# Side-chain swaps at a nanobody interface with a putative pterin-4-alpha-carbinolamine dehydratase

Target, a putative pterin-4-alpha-carbinolamine dehydratase: MTEKLSDTARKTMLEPLFATGWEMVEGRDALKKSFNFKHFNAAFGWMTRVAMFAEKWDHHPEWFNVYNRVDVVLTTHDVGGLSTLDAKLARKMDGLAGLTGNS

Starting nanobody (VHH): QLQLVESGGGLVQPGGSLRLSCAASGFTFSISYSAWVRQPHGKGLEYIAQIDESTGKAYYSDSVKGRFTISRDNAKNTLYLQMNSLKPEDTAMYYCAKSGFTDSGYKTYKGQGTQVTVSS

Predicted starting complex, target first:
Amino acid sequence: MTEKLSDTARKTMLEPLFATGWEMVEGRDALKKSFNFKHFNAAFGWMTRVAMFAEKWDHHPEWFNVYNRVDVVLTTHDVGGLSTLDAKLARKMDGLAGLTGNS
Amino acid sequence: QLQLVESGGGLVQPGGSLRLSCAASGFTFSISYSAWVRQPHGKGLEYIAQIDESTGKAYYSDSVKGRFTISRDNAKNTLYLQMNSLKPEDTAMYYCAKSGFTDSGYKTYKGQGTQVTVSS
């Protein structure tokens, strides 16, 4: 069952994401990040690869694409806030874009 | 002009009730979430309630669950917060917030706030 992240889980799962450019949305229990690619094909290709995992995990982002930029918001609507699925998809998005956040 | 205008705050005794309103105008994009947040004097912002505009489902922080109710009148573009069984610790500036995707990124807009003071 999907649940909101506990205070402890937030520390362990979200802090690494902040290091790779994710931020909290002000006023929502949600993460946001903008990804910039070389051109549209790179952005859309990245989105299609992300979509394969989103479908597999039944967990989909809120996102907006214009040309080479994709703005992303992650949250778990069923629980009204962040869950482990959000952190998991965020790390996959970073990995597929070539951003690991693990320096 | 994007505007969020909160109203309905005031001084109330413990155990009392208040209804806050937030009138929204000037938004040209879809808003998927609306929320109430509060800031006690000298402290950070605390999320207290949000409503998913697409489903109507509401979510509450533990501190207000069971006492506060968020609702929305889409025809009037107005967000409400019914606050019952008020406690001194509910004293804060209350803000409504709306967020959405824009041509320059995902943005959150917050009003100027309305003060709620709960004291004997």

The site combines a target strand surface (E62, W63, F64, R69, D71, V73) with two target loops, M24–D29 and H77–G80. Numbering is sequential along each chain and follows no antibody scheme. All structures and binding effects here are computed, not measured. Swaps are made in the binder, and each mutant is compared with the parent, the best design so far.

## CDR1 and the edge of CDR2

The binder with A35L and Y59N is predicted to underperform the parent. Framework residue A35 grazes target G27, while Y59, beside CDR2, lies against target H77, D78 and G80 and hydrogen-bonds to the H77 backbone. The mutant cannot be placed reliably; either leucine's bulk or the lost ring could be responsible.

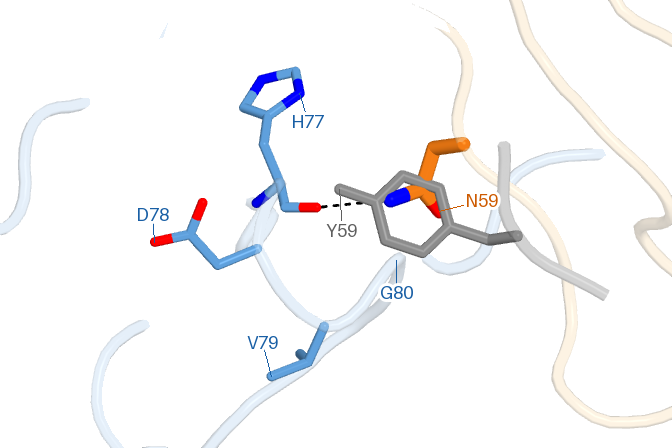
Y59N beside target H77–G80, with the old side chain gray, the new one orange and target residues blue. Dashes in these pictures mark polar contacts in a single prediction; only those that persist from model to model count as bonds in the text.

In CDR1, Y33W weakens predicted binding. Y33 rests against target R28 and H77, spanning both loops. The larger indole may fit poorly there, although its position is uncertain.

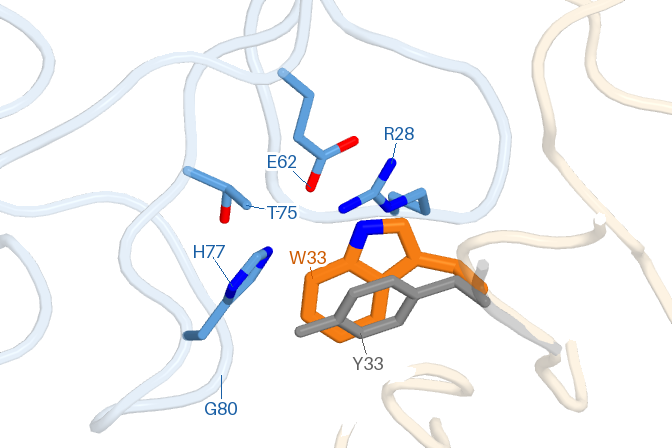
Y33W overlaid on the parent's pose, near target R28 and H77.

The computed affinity of the Y59T/T108S mutant comes out ahead of the parent's. T59 gives up the tyrosine's hydrogen bond and only brushes target G80, while S108, in CDR3, keeps threonine's packing and hydrogen bond to the backbone of target E26. Binder K110 replaces L45 against E26, and Y33 leaves target H77. These contacts do not clearly explain the gain. Both swaps carry forward.

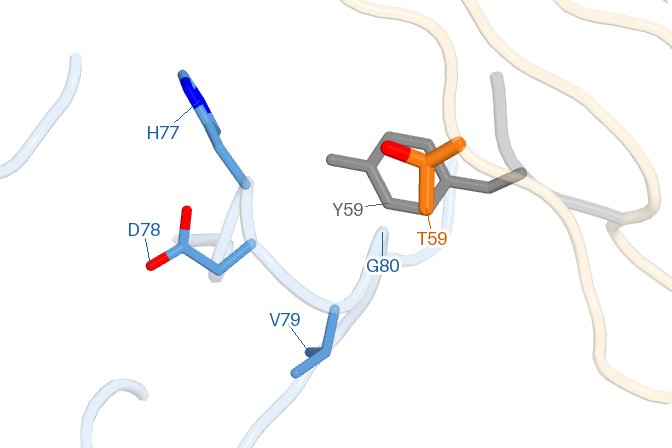
Y59T beside target H77–G80.

## CDR3 and the target's R28 loop

The binder with T59V and F101R is predicted to fall far short of the parent. T59 makes little contact, but F101, in CDR3, covers target E62, W63, F64, D71 and V73. No dependable pose emerges. Despite the nearby acids, a flexible, charged arginine may be a poor substitute for that flat, nonpolar ring.

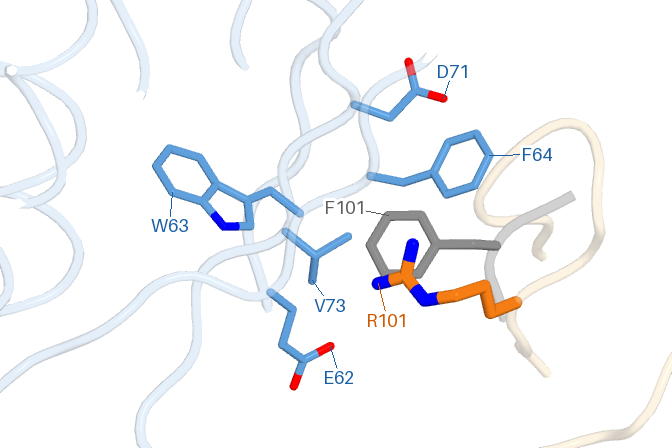
F101R with target E62, W63, F64, D71 and V73.

Across CDR1 and CDR3, Y33H with D103R strengthens modelled binding. H33 stays against target R28 and adds a hydrogen bond to it. R103 retains the backbone hydrogen bond to target R69, which needs no particular side chain. The new bond or the charge reversal may help, but their effects are not separated. Both swaps join the parent.

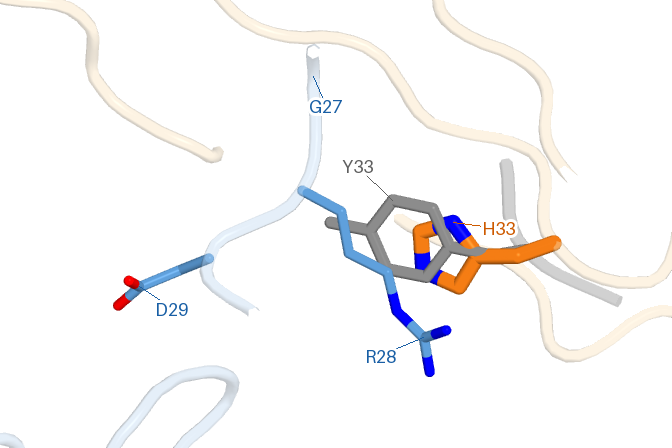
Y33H beside target G27, R28 and D29.

The predicted affinity of the H33E/S108H mutant comes out far behind. In the parent, these positions hydrogen-bond to target R28 and the backbone of target E26, respectively; the mutant's contacts are unresolved. Glutamate could in principle pair with R28, but may be badly positioned, and histidine may crowd the space serine occupies.

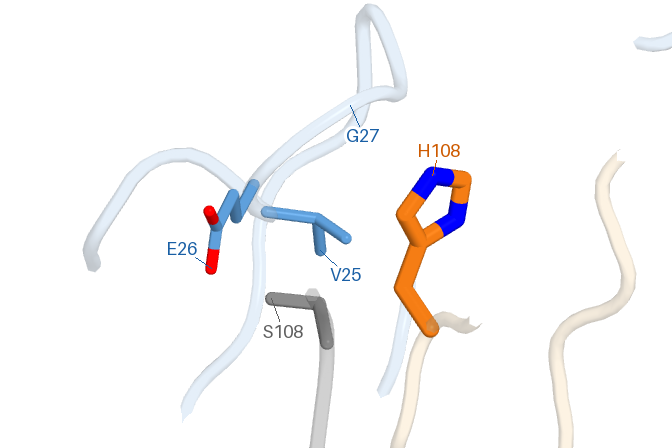
S108H beside target V25, E26 and G27.

The binder with T102M and Y106Q is expected to underperform the parent by a wide margin. T102 only skims target F64, R69 and D71, whereas Y106 lies on target V25 and V73 and hydrogen-bonds to R28. Glutamine can form hydrogen bonds but lacks a ring to cover the valines, a plausible cost, though the mutant has no reliable pose.

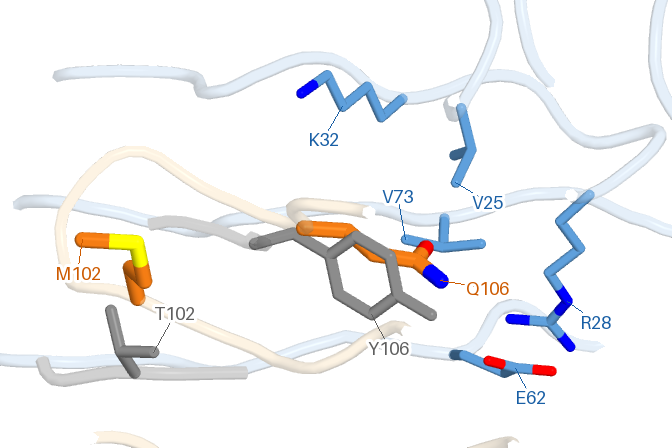
Y106Q and T102M overlaid on the parent's pose, with target V25, R28 and V73.

Within CDR3, R103E with S108Y greatly weakens predicted binding. E103 preserves the backbone bond to target R69. Y108 touches target E26 and G27 but loses serine's hydrogen bond, and binder K110 leaves E26. Elsewhere, binder D52 gains a hydrogen bond to target H77, and binder K57 a salt bridge to target D78. These apparently fail to offset the bulk at 108 or the negative charge at 103.

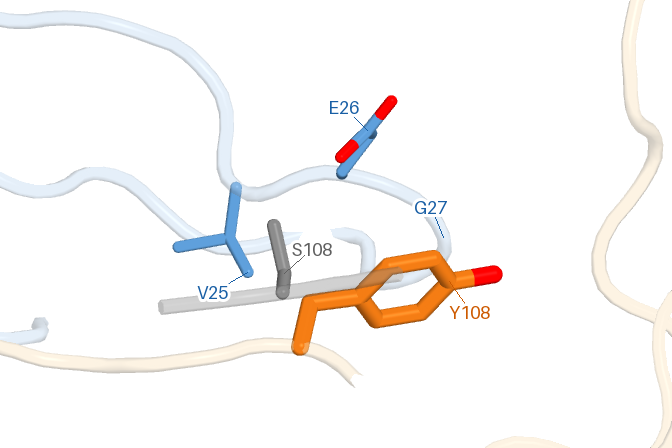
S108Y beside target V25, E26 and G27.

The modelled affinity of the F101Y/Y109K mutant lands far below the parent's. Y109 has no lasting target contact, while F101 sits on the target strands. The mutant's placement is uncertain. Its added hydroxyl may be costly to bury, or lysine may alter the shape of CDR3.

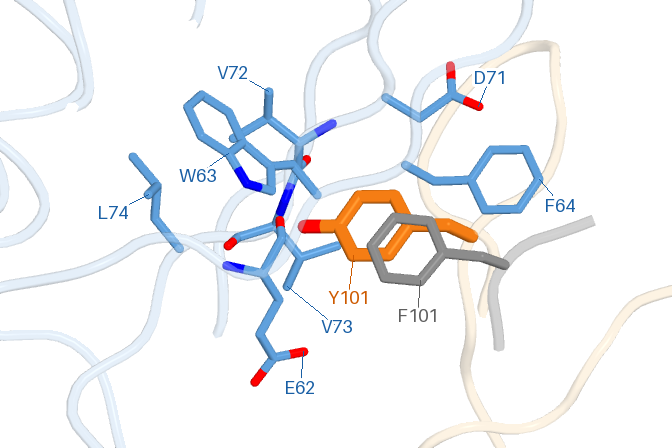
F101Y overlaid on the parent's pose, with target E62–F64 and D71–L74.

## The target's H77–G80 loop

The binder with T59Y is predicted to outbind the parent. T59 by now makes no stable target contact. The restored tyrosine reaches target V79 and G80 and hydrogen-bonds to the V79 backbone, rather than to H77 as at the start. Its length and hydroxyl probably bridge a gap that threonine cannot, and the swap is kept. This hints that T108S drove the earlier paired gain, although the background has since changed.

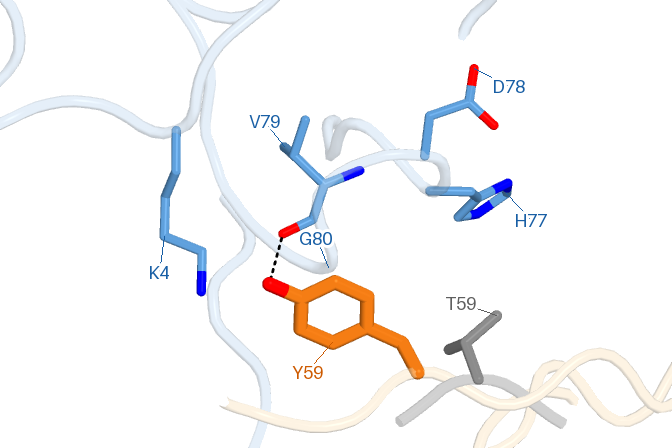
T59Y with target K4 and H77–G80.

## The strand surface and target V25

In CDR3, Y106E sharply weakens computed binding. The swap removes the ring that covers target V25 and V73, and no clear pose remains. Possible attraction to target R28 seems insufficient to compensate for putting a carboxylate beside two valines.

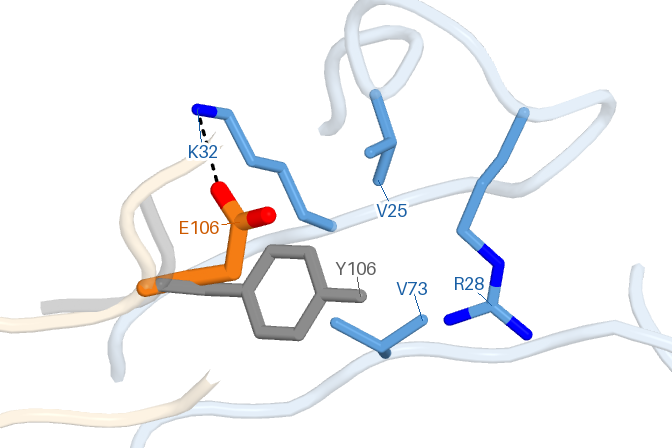
Y106E with target V25, R28, K32 and V73.

The predicted affinity of the F101I mutant comes out far behind the parent's. Isoleucine is nonpolar but branches near the backbone and lacks the flat face that F101 presents to target W63, F64 and V73. Its contacts cannot be assigned, but hydrophobicity alone appears inadequate.

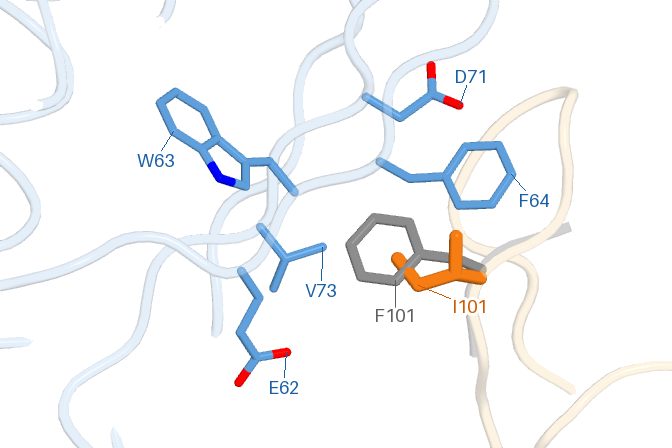
F101I overlaid on the parent's pose, with target W63, F64 and V73.

The binder with F101G is expected to bind far more weakly than the parent and cannot be positioned with confidence. Glycine removes the entire side chain lying on the target strands and may also loosen CDR3.

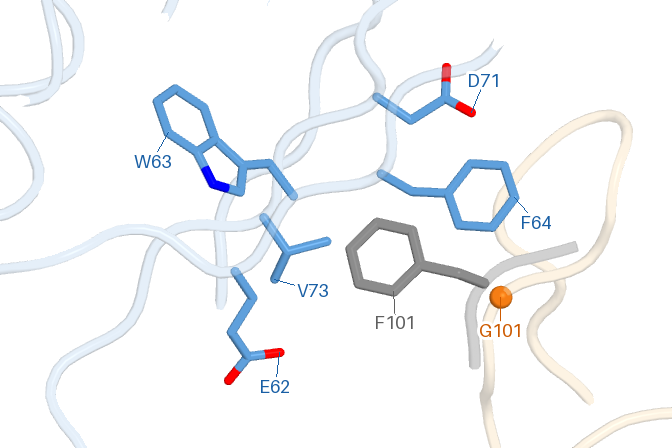
F101G overlaid on the parent's pose, with target E62–F64, D71 and V73.

At the two binder positions touching target V73, F101L with Y106V greatly reduces predicted binding. The new contacts are undetermined. Smaller aliphatic groups probably cover this surface less fully than the two rings, though neither swap is tested alone.

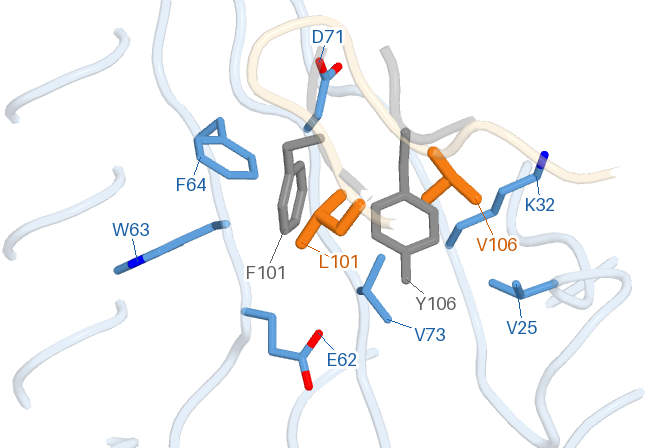
Y106V and F101L with target V25, W63, F64 and V73.

## Around target R28 and H77

The computed affinity of the S99T/Y106A mutant trails far behind the parent's. S99 lightly touches target R28, while Y106 hydrogen-bonds to it and covers the neighboring valines. No trustworthy pose results. Losing the tyrosine is the likelier cause, given Y106E, but threonine's extra methyl may contribute.

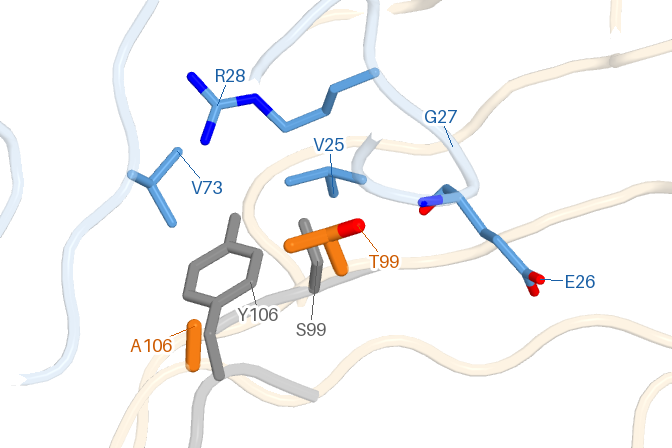
Y106A and S99T with target V25–R28 and V73.

The binder with H33E and D52S is predicted to underperform the parent greatly. E33 rests against target R28, as H33 does in this parent, without forming a salt bridge. In CDR2, S52 loses aspartate's glancing contact with target H77, and binder Q50 loses its hydrogen bond to the backbone of target G80. That indirect loss may matter, but these modest changes do not fully explain the drop.

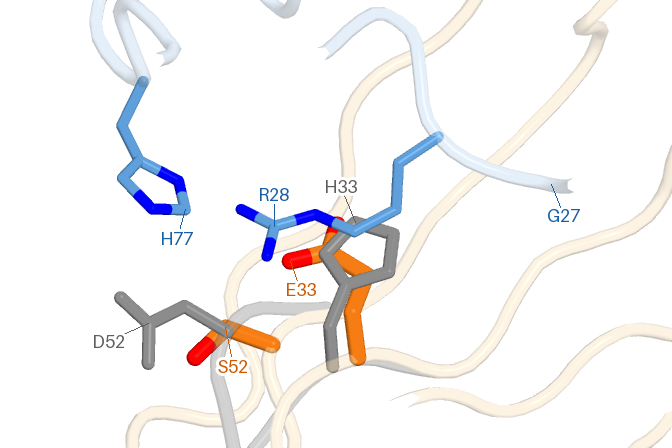
H33E and D52S with target G27, R28 and H77.

## The whole interface

The best design is the T59Y mutant: QLQLVESGGGLVQPGGSLRLSCAASGFTFSISHSAWVRQPHGKGLEYIAQIDESTGKAYYSDSVKGRFTISRDNAKNTLYLQMNSLKPEDTAMYYCAKSGFTRSGYKSYKGQGTQVTVSS

It differs from the start by Y33H, D103R and T108S and is predicted to bind far better, with moderate confidence in the modelled interface.

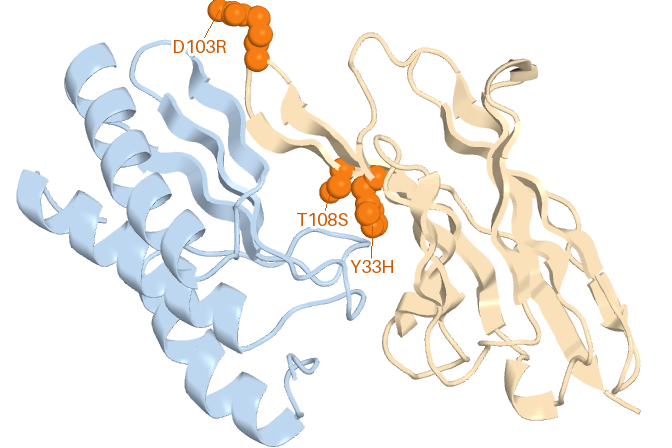
The final complex, with the target pale blue, the binder pale orange and side chains that differ from the start as orange spheres.

The predictions favor an aromatic core in the binder: F101 on the target strands, and Y106 covering target V25 and V73 while hydrogen-bonding to R28. They also favor tyrosine at 59, which reaches the backbone of target V79 beside the bond from binder Q50 to target G80.

Along the target's E26–D29 loop, the favored design places a compact histidine at 33 and a small serine at 108, supported by binder V37, Y47, A97 and K110. Binder R103 lies against target V66 and keeps its backbone bond to R69. The evidence for H33, R103 and S108 is less direct, since each arrives in a paired swap.

Above all, the predictions argue against replacing F101 or Y106, as every mutant that does so fares far worse. They also disfavor tryptophan at 33 and, from paired swaps only, glutamate at 33 or 103 and bulky rings at 108. On this target, ring packing and well-placed hydrogen bonds appear to be better guides than simply setting opposite charges near each other.